# Antibody Fv mutants against translation initiation factor IF-1

Target, IF-1 from Candidatus Nasuia deltocephalinicola: MYNKSDIINKKKGLKTSEAKVIECLPGNIYKVLLKNNKNPITGYLSGNMVRNYIKLIKDDIVIVEFSLLDSNRCRIVFRK

Starting Fv: VH: QVQLQESGPGLVKPSETLSLTCTVSGFPVNSYSLHWVRQAPGKGLEWLGVILDNGKKHYNTPFTSRLTISVDTSKNQFSLKLSSVTAADTAVYYCARRLLGSFDHWGQGTLVTVSS VL: EIVLTQSPDFQSVTPKEKVTITCRASQSVFDDLHWYQQKPDQSPKLLIKHASILQSGIPSRFSGSGSGTDFTLTINSLEAEDAATYYCQQAYELPVTFGQGTKLEIK

The two are predicted to dock like this:
């Protein structure tokens, strides 16, 4: 019997959440803490934010996007 | 420094199993999605499959019956086995690390020739 | 599965000229479209991620634009070292797919 996880059978969906910036790292990379989660994940600025020279600071509230295949990593797409 | 390196036999006989290992350094093998991509001589890039950091696997549809991807966290390696090979499986095989959809680091590639 | 179609297949270009390569997706991939450079006997190298973000260490003469189905890679002033094959890649859904490639040669 083969495992369904070995077969590509689903279209990837995007999920979004609020997160708080808790650490700034080199290269437009940040540690962010999701609402309802105690484990920070690594966030990367979206292309739009990079083109507009957005720099985040600790405690900024952001909107992040997730990919099915990028466990513990997200894109930062908006600064509130 | 992030590095990926493929290793394995360069010549495999038809009907046998192609077996490759990718040794990674600079990050734990179970901390990123890790992929196999191949390129037949003079041709484009073909995605084979992925193993996620949680061990879940996804294979490209043509390969679901022949492909196995596995990980060895103690050696910081992941591997590919492709069974029942034919001349059509002759290609350069790459391992690659995925970051948010893109492949930011690739191995150097290893040519595998399927020939009698 | 999402098909990516690049144009042109080949281009022979004079140094210092502007080069444009296009990638068209069979359905929207939003900005989940990435560009690679591959020189002979080398592995692919990431140039542009998410349609328009320049990868660290890539010269600023490279840029990307587009969203949805139509994407463009631009080399603003071609250098001899830019002779290579260029690929687009989507990761919006599995399977991951690549364009057929665009080979640039120097006149």

The site centres on the target loop from Ser67 to Asn72 and the strand residues Tyr44, Arg73, Cys74 and Arg75. It extends to the helical Gly47 and Arg51, and to a lysine-rich stretch around Lys12. Binder residues are labelled VH or VL, and unlabelled residues belong to the target. Numbering is sequential along each chain.

All structures and outcomes here come from computation, and none is measured. Each mutant is compared with the parent, meaning the best design up to that point.

## VH K57L

The swap has no expected effect on affinity. Neither lysine nor leucine at this CDR-H2 position keeps contact with the target. Elsewhere, a salt bridge appears between VL Glu93 and Lys12, without a net benefit. The parent is unchanged.

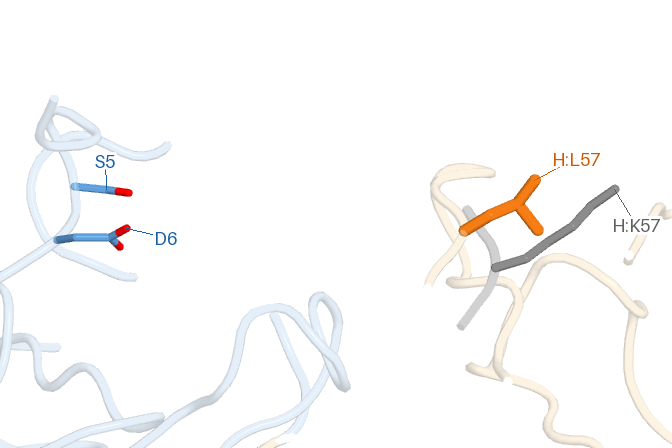
VH K57L, with the old side chain in gray, the new one in orange, and target Ser5 and Asp6 in blue. Throughout, dashed lines are the polar contacts of just the one model drawn; the text goes by what most predictions agree on, which may be fewer bonds.

## VL E93W

Carrying this swap, the binder is predicted to attach less firmly. VL Glu93, in CDR-L3, has no lasting contact in the parent, yet the tryptophan mutant cannot be placed reliably on the target. Losing a negative charge near Lys11 and Lys12 may be the cost, as may the added bulk. Glutamate stays.

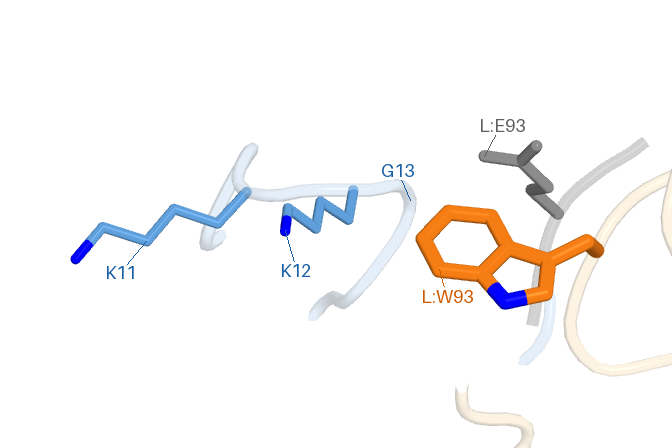
VL E93W with target Lys11, Lys12 and Gly13.

## VL L94F

The prediction marks this swap as strongly affinity-reducing. VL Leu94, in CDR-L3, rests against Leu69 in the parent, whereas the mutant has no dependable binding pose. Phenylalanine is also hydrophobic, so its larger, flatter shape is the likely problem. The swap is dropped.

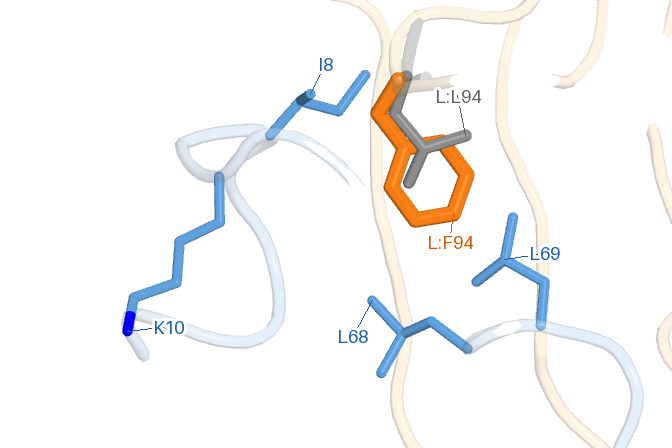
VL L94F laid onto the parent's pose, with target Ile8, Lys10, Leu68 and Leu69.

## VH L52Y

In the modelled complex, this mutant loses a great deal of affinity. VH Leu52, in CDR-H2, also lies against Leu69, and with tyrosine no clear docking emerges. A long ring with a polar tip probably fits poorly where two leucines meet. The parent keeps leucine.

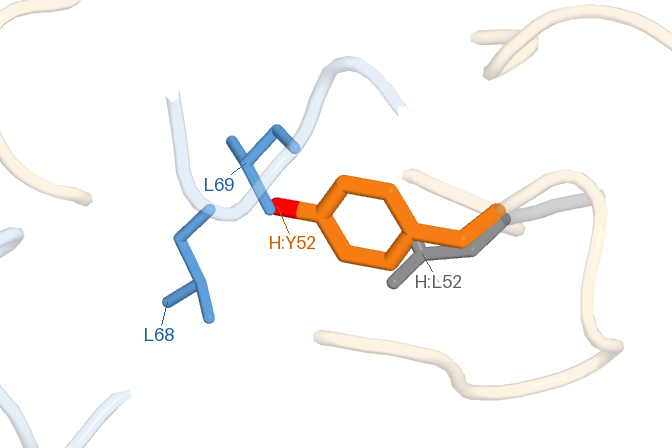
VH L52Y laid onto the parent's pose, with target Leu68 and Leu69.

## VH S33F

The predicted effect on affinity is severely detrimental. VH Ser33, in CDR-H1, hydrogen-bonds to the backbone of Leu69, and the mutant's placement is uncertain. Phenylalanine lacks the hydroxyl and presumably needs more room than exists so close to the target's main chain. Serine stays.

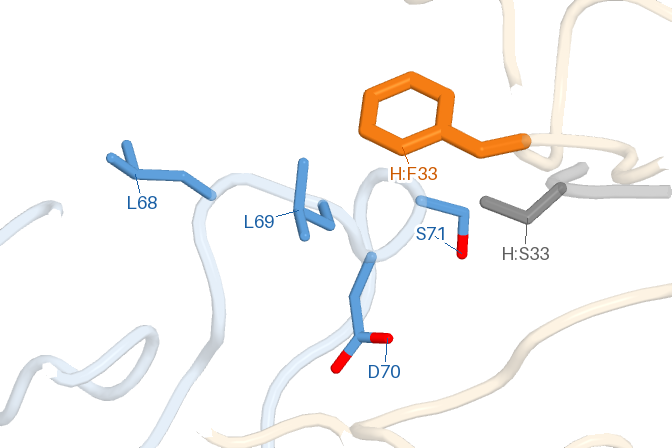
VH S33F with target Leu68, Leu69, Asp70 and Ser71.

## VH S31G

With this swap, the binder is expected to attach about as firmly as before. VH Ser31, in CDR-H1, hydrogen-bonds to Arg73 through its own backbone, and glycine makes the same bond. The side chain therefore seems dispensable. The swap is not carried forward.

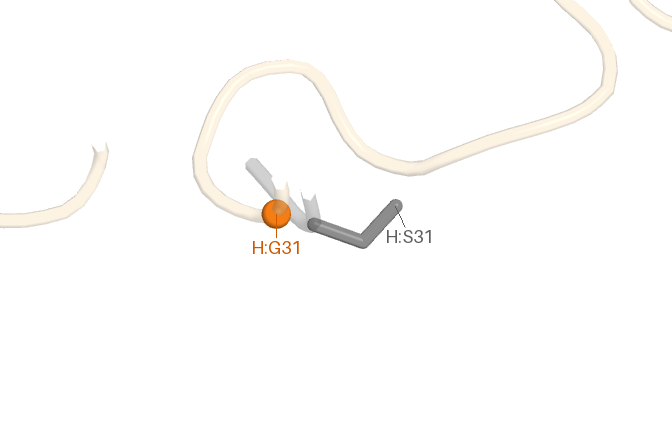
VH S31G, with no target residue near enough to be drawn.

## VL L94Y

This swap is computed to be strongly affinity-reducing. As with phenylalanine, leucine's contact with Leu69 gives way to a complex with no reliable arrangement. Both rings fare badly, with or without a hydroxyl, which points to size or shape as the limit. Leucine remains.

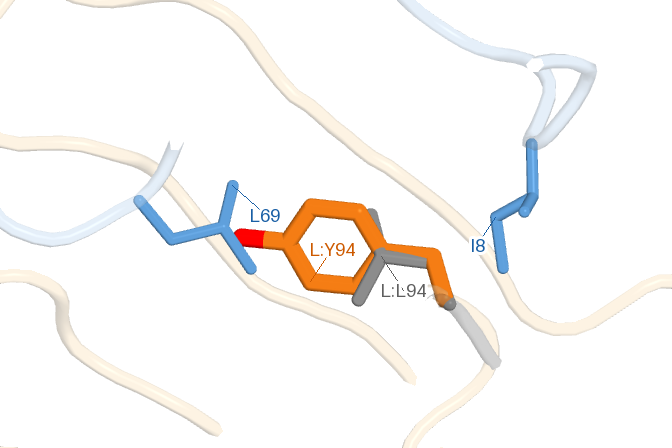
VL L94Y laid onto the parent's pose, with target Ile8 and Leu69.

## VL E93Y

For the binder in complex with the target, this change brings a large predicted loss of affinity. The parent's glutamate has no steady partner and the mutant has no trustworthy pose, so direct contacts do not explain the result. Like tryptophan, tyrosine puts a neutral ring in place of an acid near the target's lysines. The swap is dropped.

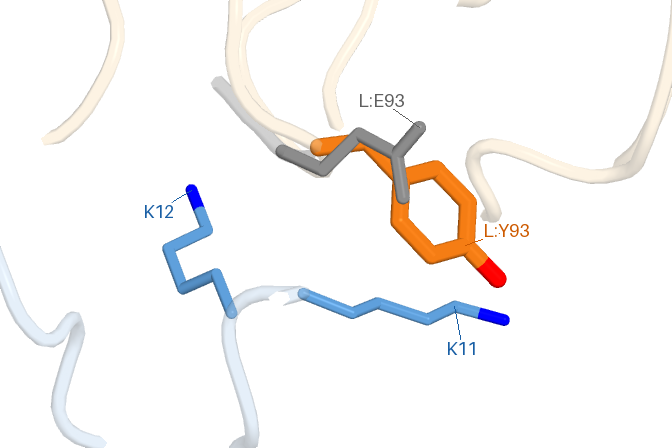
VL E93Y laid onto the parent's pose, with target Lys11 and Lys12.

## VL S52D

The predicted effect on affinity is beneficial. VL Ser52, in CDR-L2, hydrogen-bonds to Arg51, and aspartate turns that contact into a salt bridge. A short acid keeps the same partner while adding charge attraction, which plausibly accounts for the gain. This mutant becomes the parent.

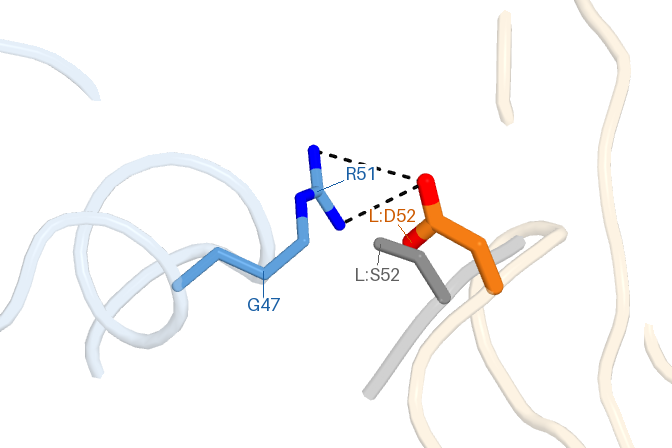
VL S52D with target Gly47 and Arg51.

## VL E93A

Carrying this swap, the binder is expected to hold the target less firmly. In the new parent, VL Glu93 forms a salt bridge with Lys12. Alanine makes no lasting contact, and the binding pose moves. Since a small replacement loses ground as well as the two large ones, bulk alone is an unlikely explanation, and the missing charge is the common factor. Glutamate stays.

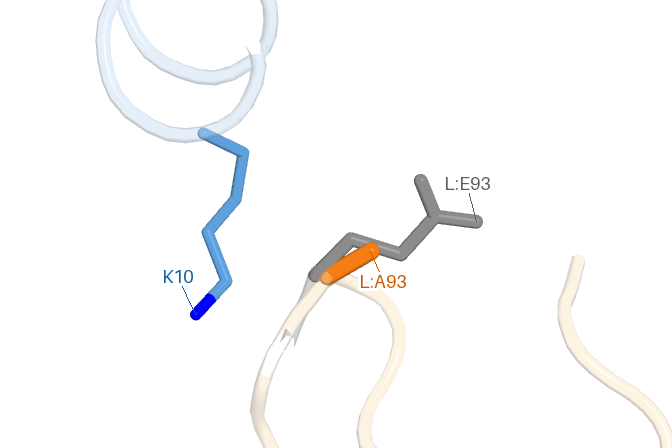
VL E93A with target Lys10, the parent being laid onto the mutant's pose.

## VL Y92E

The prediction classes this swap as affinity-neutral. VL Tyr92, in CDR-L3, leans on Lys12. Glutamate instead lies against Lys11 and hydrogen-bonds to the backbone of Lys12, with no salt bridge to either. One set of contacts appears to replace another of similar worth, and the parent is unchanged.

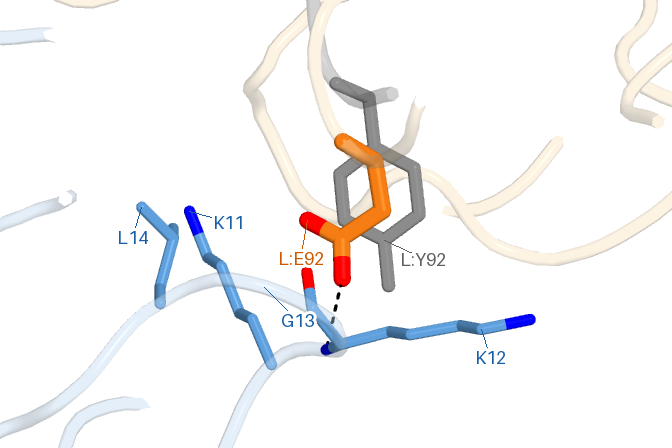
VL Y92E with target Lys11, Lys12, Gly13 and Leu14.

## VH Y32Q

In the modelled complex, this is a sharply affinity-reducing change. VH Tyr32, in CDR-H1, lies against Arg73, while the glutamine mutant finds no convincing pose. An aromatic ring offers arginine a broad, flat surface that a flexible amide probably cannot match. Tyrosine is kept.

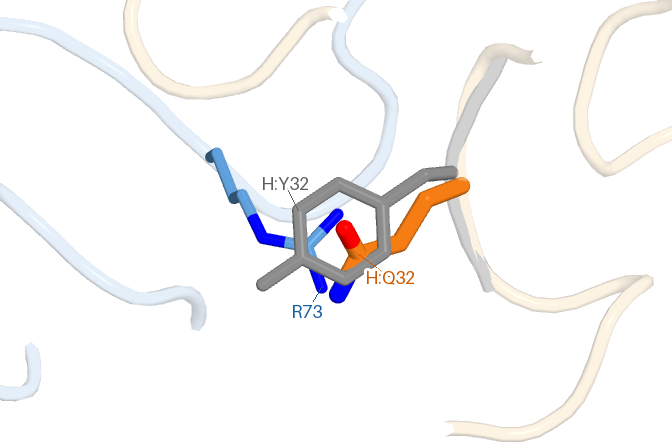
VH Y32Q laid onto the parent's pose, with target Arg73.

## VH L100R

The expected effect on affinity is highly detrimental. VH Leu100, in CDR-H3, nestles among Tyr44, Asp70, Arg73 and Cys74, and its backbone hydrogen-bonds to Asp70. With arginine, the binder cannot be positioned with confidence. A long cation likely disrupts this packing and is repelled by Arg73 and Arg75. The swap is dropped.

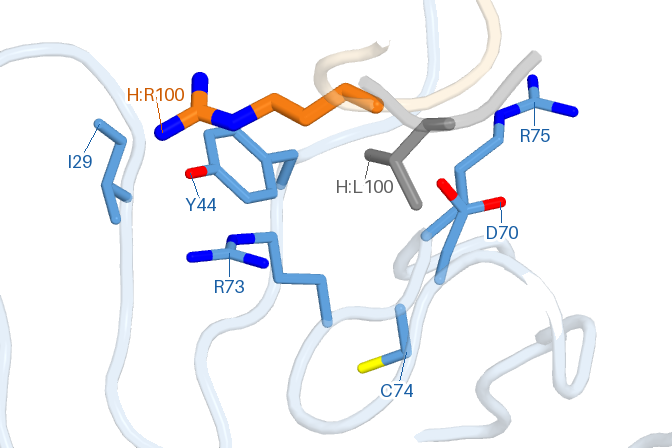
VH L100R laid onto the parent's pose, with target Tyr44, Asp70, Arg73, Cys74 and Arg75.

## VL I53D

With this swap, the binder is predicted to attach much more firmly. VL Ile53, in CDR-L2, simply rests against Gly47. Aspartate keeps that contact and adds a hydrogen bond to the Gly47 backbone, while neighbouring VL Asp52 gains a bond from its own backbone to Arg51.

Glycine leaves the main chain accessible, and a carboxylate can accept a hydrogen bond there as isoleucine's side chain cannot. The nearby positive charge of Arg51 may also favor a second acid. This mutant becomes the parent, carrying both VL S52D and VL I53D.

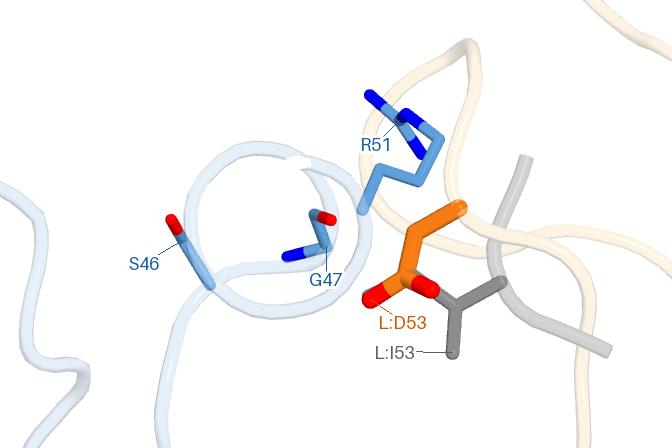
VL I53D with target Ser46, Gly47 and Arg51.

## VH L100F

This swap is computed to be strongly affinity-reducing. Phenylalanine retains leucine's contacts with Tyr44, Arg73, Cys74 and Arg75, along with the backbone hydrogen bond to Asp70, but no longer packs against Asp70. Elsewhere, VH Asp53 gains a hydrogen bond to Asn72.

These modest differences do not readily explain so large a loss. The rigid ring may fit the site less closely than branched leucine, which stays.

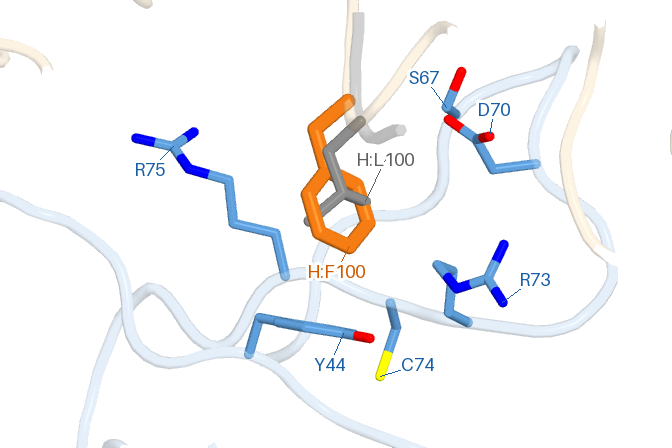
VH L100F with target Tyr44, Ser67, Asp70, Arg73, Cys74 and Arg75.

## VL Y92R

For the modelled complex, this is an affinity-neutral change. In the current parent VL Tyr92 touches Lys11 and Lys12, whereas arginine settles against Leu14. Both an acid and a base do about as well as tyrosine, suggesting that little depends on this side chain. The parent is unchanged.

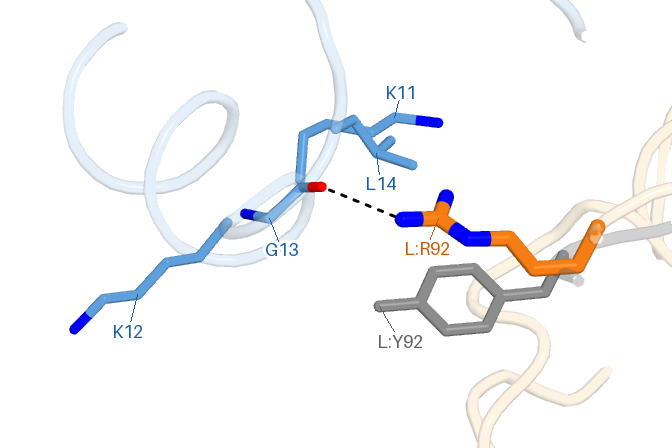
VL Y92R with target Lys11, Lys12, Gly13 and Leu14.

## VH R98S

The predicted effect on affinity is beneficial. VH Arg98, in CDR-H3, presses against Leu69 and Asp70 and forms a salt bridge with the latter, while serine only grazes the two. The binder shifts, bringing VH His35 against Leu69 and VH Asp53 against Asp70, and VL Leu94 loses its contact with Leu69.

The gain comes despite a lost salt bridge and two acids drawn close together, so the contacts explain it only in part. Removing a long side chain may let the target loop seat better against VH. The swap is kept.

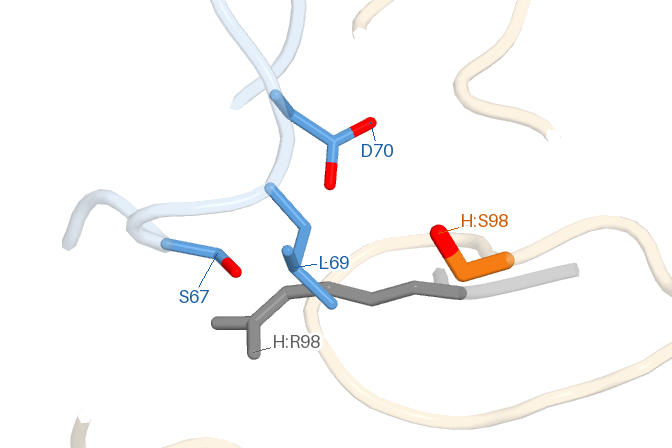
VH R98S with target Ser67, Leu69 and Asp70.

## VL S52D, VL I53D and VH R98S together

The best design overall carries these three swaps: VH: QVQLQESGPGLVKPSETLSLTCTVSGFPVNSYSLHWVRQAPGKGLEWLGVILDNGKKHYNTPFTSRLTISVDTSKNQFSLKLSSVTAADTAVYYCARSLLGSFDHWGQGTLVTVSS VL: EIVLTQSPDFQSVTPKEKVTITCRASQSVFDDLHWYQQKPDQSPKLLIKHADDLQSGIPSRFSGSGSGTDFTLTINSLEAEDAATYYCQQAYELPVTFGQGTKLEIK

It is predicted to bind far better than the starting Fv, and its interface is modelled with confidence.

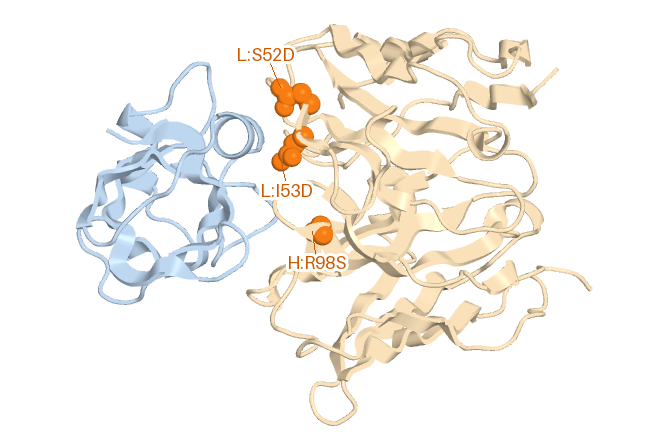
The whole final complex, with the target in pale blue, the binder in pale orange, and the side chains of VL S52D, VL I53D and VH R98S as orange spheres.

## What IF-1 wants from a binder

At the centre of the site, the predictions favor a close fit. VH Leu100 sits among Tyr44, Asp70 and Arg73 to Arg75, and VH Tyr32 offers its ring to Arg73. Around Leu68 and Leu69, the preferred side chains are leucines at VH 52 and VL 94, a small hydrogen-bonding serine at VH 33, and serine over arginine at VH 98.

Toward the basic edges, they favor acids: aspartate at VL 52 for Arg51, aspartate at VL 53 for the Gly47 backbone, and glutamate at VL 93, although its bridge to Lys12 appears in only some models and is absent from the final one. VH 31, VH 57 and VL 92 tolerate the swaps tried.

The changes to avoid, by these predictions, are aromatic rings at VH 33, VH 52, VH 100, VL 93 and VL 94, arginine at VH 100, glutamine in place of the ring at VH 32, and removal of the acid at VL 93.